Client: The target is glycine cleavage system H protein: MAKAITELIFRDDLFYSDKHTWAKIEGEFVKIGITDFAQDQLGEILFVELPAVGDTYKKNDTFGQAESAKSVSQLYMPLSGSIVEINNLIEDSAEYVNEEPYDKGWMIVVEYSDSDEIEGLLSKLEYRQQIIAVSA

The starting antibody Fv is: VH: EVQLVQSGAEVKKPGSSVKVSCKASGGTFSTYFISWVRQAPGQGLEWMGVIEPLVGETNYAQKFQGRVTITADESTSTAYMELSSLRSEDTAVYYCARNGYNFTVIAYWGQGTLVTVSS VL: NFMLTQPHSVSESPGKTVTISCTRSSGSIAINKVQWYQQRPGSAPTTVIYENNKRRSGVPDRFSGSIDSSSNSASLTISGLKTEDEADYYCQSVDRPLSTLVFGGGTKLTVL

Predicted complex (target, then binder):
Amino acid sequence: MAKAITELIFRDDLFYSDKHTWAKIEGEFVKIGITDFAQDQLGEILFVELPAVGDTYKKNDTFGQAESAKSVSQLYMPLSGSIVEINNLIEDSAEYVNEEPYDKGWMIVVEYSDSDEIEGLLSKLEYRQQIIAVSA
Amino acid sequence: EVQLVQSGAEVKKPGSSVKVSCKASGGTFSTYFISWVRQAPGQGLEWMGVIEPLVGETNYAQKFQGRVTITADESTSTAYMELSSLRSEDTAVYYCARNGYNFTVIAYWGQGTLVTVSS
Amino acid sequence: NFMLTQPHSVSESPGKTVTISCTRSSGSIAINKVQWYQQRPGSAPTTVIYENNKRRSGVPDRFSGSIDSSSNSASLTISGLKTEDEADYYCQSVDRPLSTLVFGGGTKLTVL
Repeated sequence: MAKAITELIFRDDLFYSDKHTWAKIEGEFVKIGITDFAQDQLGEILFVELPAVGDTYKKNDTFGQAESAKSVSQLYMPLSGSIVEINNLIEDSAEYVNEEPYDKGWMIVVEYSDSDEIEGLLSKLEYRQQIIAVSA
Repeated sequence: EVQLVQSGAEVKKPGSSVKVSCKASGGTFSTYFISWVRQAPGQGLEWMGVIEPLVGETNYAQKFQGRVTITADESTSTAYMELSSLRSEDTAVYYCARNGYNFTVIAYWGQGTLVTVSS
Repeated sequence: NFMLTQPHSVSESPGKTVTISCTRSSGSIAINKVQWYQQRPGSAPTTVIYENNKRRSGVPDRFSGSIDSSSNSASLTISGLKTEDEADYYCQSVDRPLSTLVFGGGTKLTVL
């Protein structure tokens, strides 16, 4: 069931949180989803609940949840901001979160409010090391 | 105890390459980062790059991109740094260094390897 | 990316207290933690302070680290100065967007 660390996918163009979200910074916007590690740990995802466009959150606030056969997991903001887009495709097809967590499985787009929070996010190197440390 | 033991001093001609080894003992080689840091005579510390031995991935400082290659051999617990197209300004002591529990903190330093580039 | 600026040299008498500064040029010093390394002449560096203010095992209590968000700087303070403290001292932080480590230029401490 669980992938080995060498089978997990990590992308160079992303930042990560210790709550297993990824962030792709594009100008004043950030695209957000859950990592390959997180989807693997959850197993088959049945439902994803996303916020409304216009909602505002602080870093580490819950913005939604994902339900699998095993559990319901809260989804946490990697940085503060306002929701400007949600991925309607995964509300109908939650399997994209499992199959393509970094592509079709994206969840929200946020107009971030505090650019200093970007420097607090983890690089691929740092995030993978955290996964290695807890898996040992 | 974690130890990092580097290969001996080298004298090289301009235009050649050097490969410095760093053997790690103590701890699990594949679960940490190995960085390379150099210091020219009378100068400060300059970070060159890093390898994550478990996955073999590297990241280099922009200044050295294209000239430095960092590799690791898990079976011998040894990391290597190769610097090509050497110039006199590459004369320096080269250190390998190992993180503590995360990438950002260097916890252990090798003894250093002097590389002298002269004609 | 950013720079860490240290004074080139500092000096102080045995038994006194010295403070070495490390100023970050852009972005907040408070976000990414600062390390301090000691390098005696002819020797490899050793880690003395990590994560702003934590002492490495075996480092005397007279070494301490701090940060100051208002000046955007970190400080290494050595009290009860001893002649054996004469060394070069480097601060370091991470550039997370680039996944690189950035060193300050170094400070030569002379104990007179």

Consultant: Every structure and effect on binding here is a computational judgment from a model's assessment of the interface, not a measurement.

Client: Numbering sequentially along each chain, the first candidate changes heavy-chain glutamate 57 to histidine and light-chain serine 99 to aspartate. How does it fare?

Consultant: It scores far below its parent, the starting design. There, Glu57 forms salt bridges with target Lys124 and Arg128, despite lying near the like-charged Asp12, and Ser99 hydrogen-bonds to target Ser123. The candidate has no reliable pose, and either edit could be responsible.

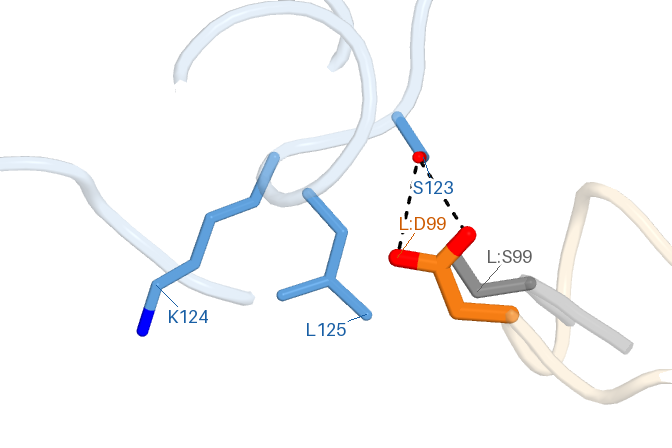
Light-chain serine 99 to aspartate, with the old side chain gray, the new one orange, and target Ser123, Lys124 and Leu125 blue. Each close-up shows one of several predicted models, with close polar atoms joined by dashes; a bond that most other predictions lack is treated as absent in the text.

Client: What about light-chain proline 97 to valine?

Consultant: Predicted affinity falls sharply. Proline rests against target Phe15, while valine cannot be placed with confidence. Both are nonpolar, so proline's restraint on the loop backbone may be what matters.

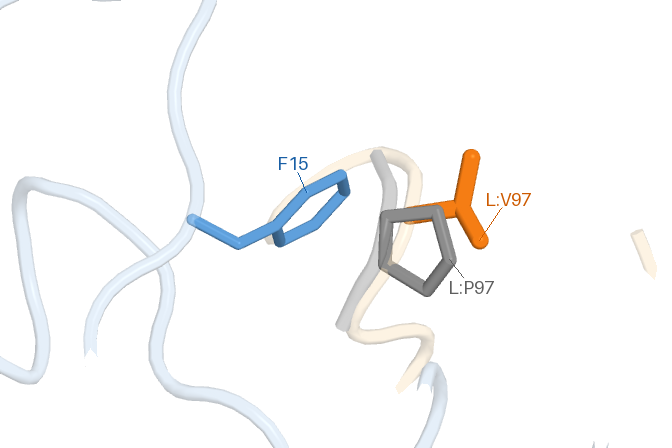
Light-chain proline 97 to valine, beside target Phe15.

Client: And heavy-chain glutamate 52 to glutamine with heavy-chain valine 55 to glutamate?

Consultant: That pair is inferior by the score. Both original residues lie against target Arg128, with Glu52 forming a salt bridge. The edits remove that charge and put another at a nonpolar contact, but the new geometry is uncertain and their effects cannot be separated.

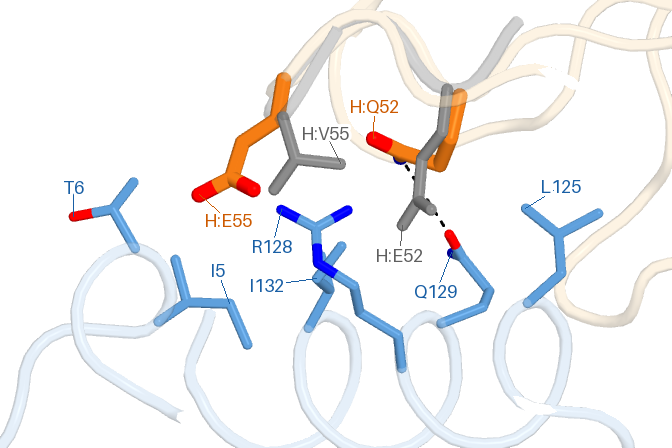
Heavy-chain glutamate 52 to glutamine and valine 55 to glutamate, with target Ile5, Leu125, Arg128 and Gln129.

Client: Suppose we change heavy-chain glutamate 57 to tyrosine and light-chain asparagine 32 to lysine.

Consultant: The candidate scores far below the parent. Tyrosine cannot reproduce Glu57's salt bridges, and the longer lysine may forfeit Asn32's hydrogen bond to the backbone of target Glu119. Without a dependable structure, both explanations remain inferences.

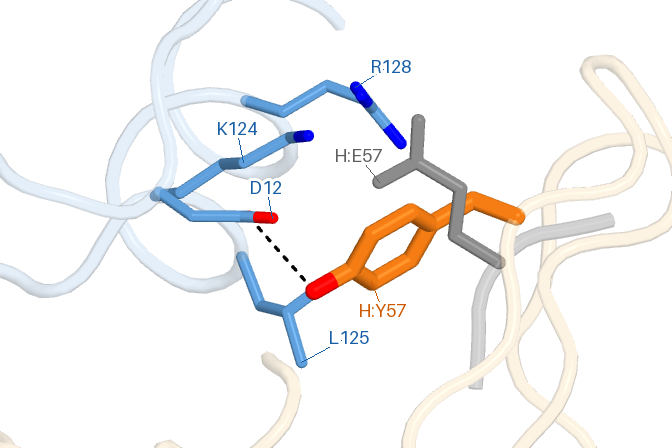
Heavy-chain glutamate 57 to tyrosine, near target Asp12, Lys124, Leu125 and Arg128.

Client: How about heavy-chain threonine 31 to serine?

Consultant: It scores about level with the parent, which is retained. Serine keeps the backbone hydrogen bond to target Gln129 but, lacking threonine's methyl group, loses the contact with target Ile132. That contact apparently contributes little here.

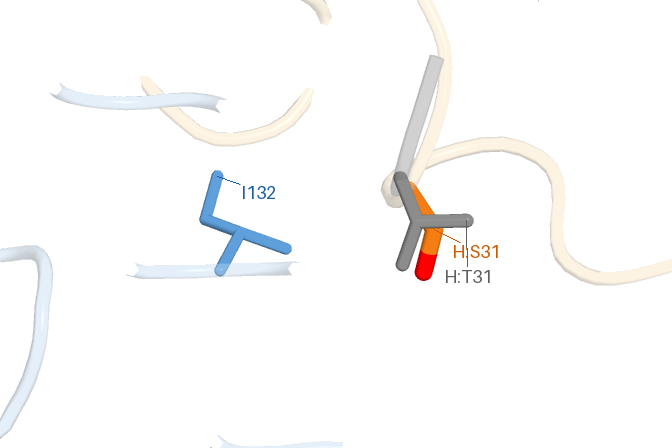
Heavy-chain threonine 31 to serine, beside target Ile132.

Client: What happens with heavy-chain leucine 54 to isoleucine and light-chain serine 99 to leucine?

Consultant: Predicted affinity falls steeply. Leu54 nestles against target Ile5 and Ile132, and Ser99 hydrogen-bonds to target Ser123. Different branching could spoil the first fit, and losing the hydroxyl could break the second. No trustworthy pose emerges to distinguish them.

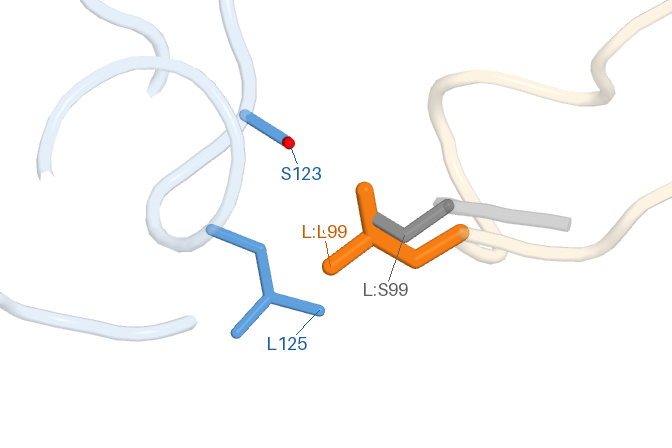
Light-chain serine 99 to leucine, near target Ser123 and Leu125.

Client: And heavy-chain threonine 31 to aspartate?

Consultant: It scores below the parent. Threonine's contacts with target Gln129 and Ile132 give way to an uncertain arrangement. Since serine is tolerated, the likelier problem is a negative charge beside the nonpolar Ile132, rather than the missing methyl group.

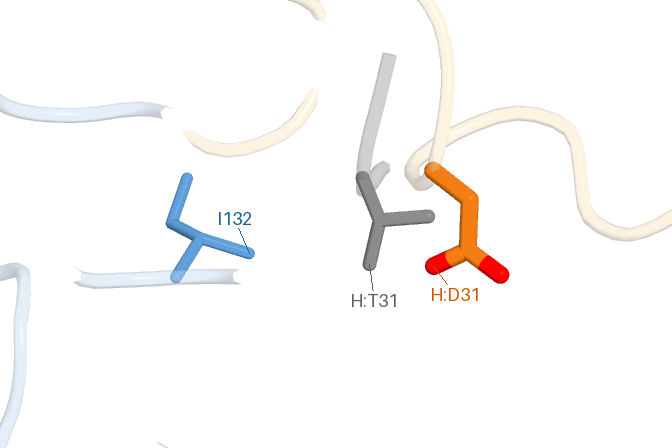
Heavy-chain threonine 31 to aspartate, beside target Ile132.

Client: What does light-chain isoleucine 31 to leucine do?

Consultant: The result is far inferior by the score. Isoleucine sits against target Asp116 and Glu119, whereas leucine's placement is unresolved. The two are equal in size and similarly hydrophobic, which suggests that shape matters at this site.

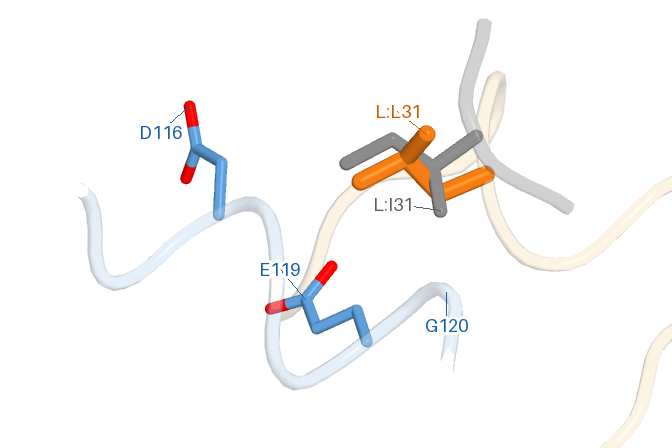
Light-chain isoleucine 31 to leucine, with target Asp116, Glu119 and Gly120.

Client: How does heavy-chain glutamate 52 to aspartate compare?

Consultant: Predicted affinity falls. Aspartate keeps the charge that pairs with target Arg128 but is one carbon shorter. Its contacts are uncertain, though I infer that charge cannot make up for lost reach.

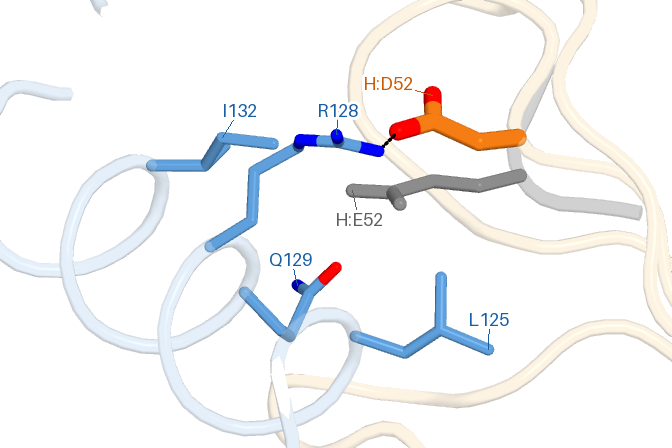
Heavy-chain glutamate 52 to aspartate, among target Leu125, Arg128, Gln129 and Ile132.

Client: Consider heavy-chain valine 55 to phenylalanine with light-chain asparagine 32 to serine.

Consultant: Together they score below the parent. A bulky ring may crowd the spot where Val55 meets target Arg128, while serine may fall short of the target Glu119 backbone that Asn32 reaches. The modelled complex is too uncertain to assign blame.

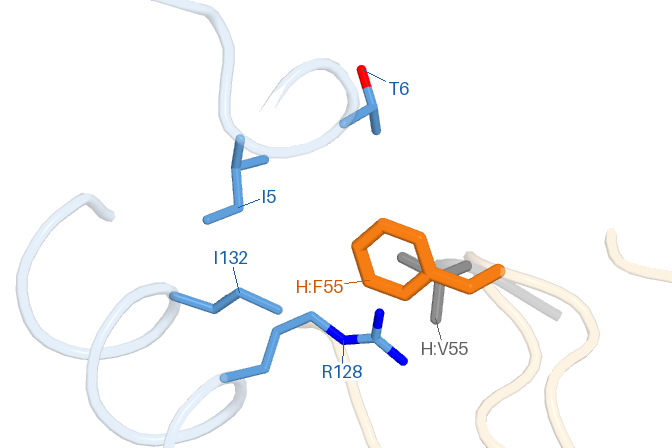
Heavy-chain valine 55 to phenylalanine, near target Ile5, Thr6, Arg128 and Ile132.

Client: What about light-chain arginine 96 to asparagine?

Consultant: There is a large fall in predicted affinity. Arginine lies along target Glu126 and forms a salt bridge with it. Asparagine has no clear placement, but being short and neutral, it probably replaces neither interaction.

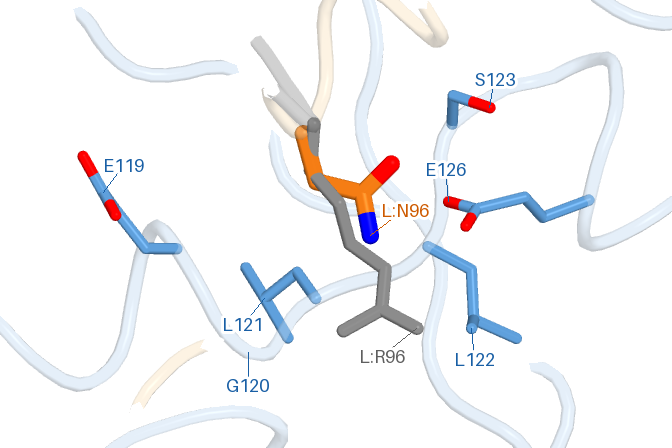
Light-chain arginine 96 to asparagine, overlaid on the parent's pose, with target Glu119 through Ser123 and Glu126.

Client: And heavy-chain glutamate 52 to arginine?

Consultant: It scores far below the parent, still the starting design. The salt-bridge partner of target Arg128 becomes a larger, positive residue. Repulsion and crowding are plausible causes, although there is no reliable structure to show them.

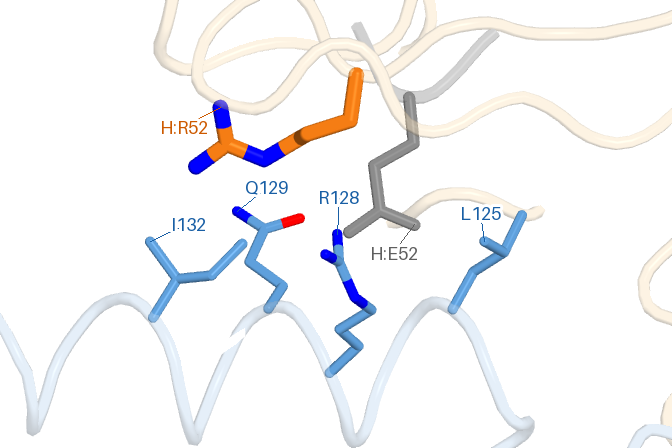
Heavy-chain glutamate 52 to arginine, among target Leu125, Arg128, Gln129 and Ile132.

Client: How about heavy-chain threonine 31 to asparagine with heavy-chain glutamate 52 to glutamine?

Consultant: This candidate scores above the parent and replaces it, carrying both edits forward. Asn31 preserves threonine's backbone hydrogen bond to target Gln129 and its contact with target Ile132. Gln52 trades the salt bridge for hydrogen bonds to target Arg128, Gln129 and the Leu125 backbone, and fits against target Leu125, Arg128 and Ile132. Elsewhere, light-chain Arg96 gains a contact with target Leu122.

Glutamine has glutamate's reach but can donate as well as accept hydrogen bonds, which may explain the richer network. Still, neither edit appears alone, and the same glutamine paired with heavy-chain Glu55 is inferior by the score, so the credit belongs to the combination.

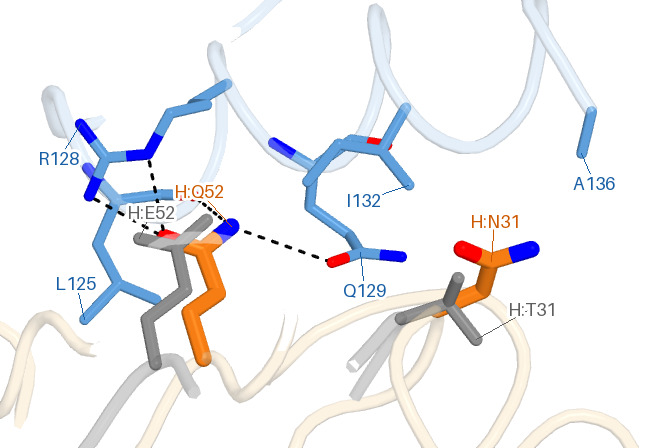
Heavy-chain threonine 31 to asparagine and glutamate 52 to glutamine, with target Leu125, Arg128, Gln129, Ile132 and Ala136.

Client: On that parent, what does heavy-chain phenylalanine 33 to leucine do?

Consultant: Predicted affinity rises greatly, and the edit is kept. Leucine touches target Leu125 and Gln129 just as phenylalanine does, so the contacts alone don't explain the gain. A smaller, more flexible side chain may settle better against this helix.

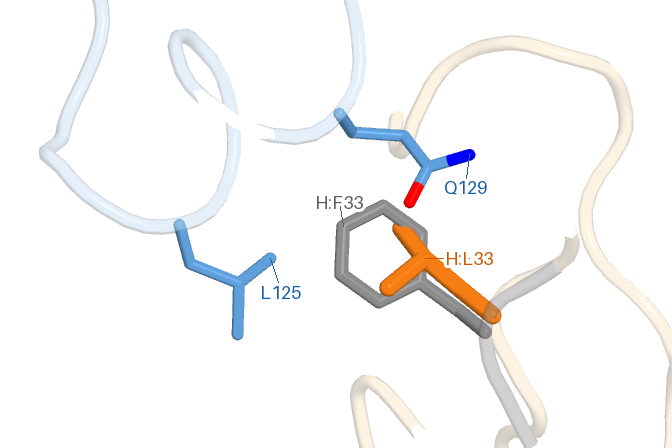
Heavy-chain phenylalanine 33 to leucine, beside target Leu125 and Gln129.

Client: Which design is best overall?

Consultant: The one with heavy-chain Asn31, Leu33 and Gln52 and an unchanged light chain. It scores far above the start and has a confidently modelled interface. Its sequence is: VH: EVQLVQSGAEVKKPGSSVKVSCKASGGTFSNYLISWVRQAPGQGLEWMGVIQPLVGETNYAQKFQGRVTITADESTSTAYMELSSLRSEDTAVYYCARNGYNFTVIAYWGQGTLVTVSS VL: NFMLTQPHSVSESPGKTVTISCTRSSGSIAINKVQWYQQRPGSAPTTVIYENNKRRSGVPDRFSGSIDSSSNSASLTISGLKTEDEADYYCQSVDRPLSTLVFGGGTKLTVL

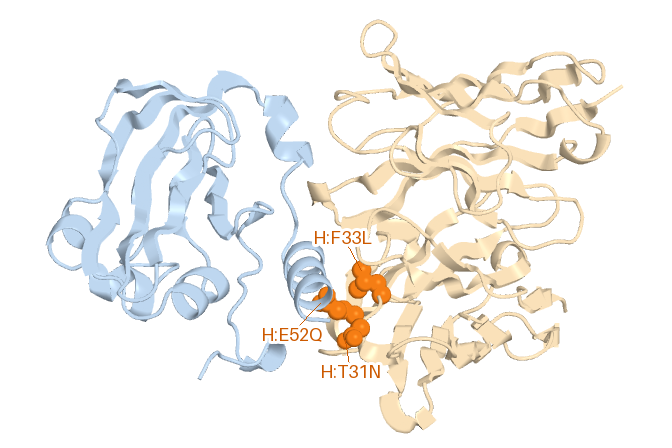
The final complex, with the target pale blue, the binder pale orange and side chains that differ from the start as orange spheres.

Client: So what does this target want from a binder?

Consultant: The predictions favor a heavy chain fitted closely to the target helix that includes Lys124 through Ile132. That means leucine over phenylalanine at 33, and the neutral amides Asn31 and Gln52 together. They also favor retaining nonpolar Leu54 and Val55, and acidic Glu57 facing target Lys124 and Arg128, though those positions change only in paired edits. Heavy-chain Phe103 contacts target Glu126 but is untested.

In the light chain, they favor positive Arg96 opposite target Glu126, beta-branched Ile31 against target Asp116 and Glu119, and rigid Pro97, which in the final model meets target Glu119 instead of Phe15. Polar Asn32 and Ser99 supply hydrogen bonds, with support only from paired edits, and the untested Arg24 forms a salt bridge with target Glu119.

By these predictions, avoid aspartate at heavy-chain 31, aspartate or arginine at heavy-chain 52, and asparagine at light-chain 96. Even mild-looking swaps, leucine at light-chain 31 or valine at light-chain 97, carry a large computed cost.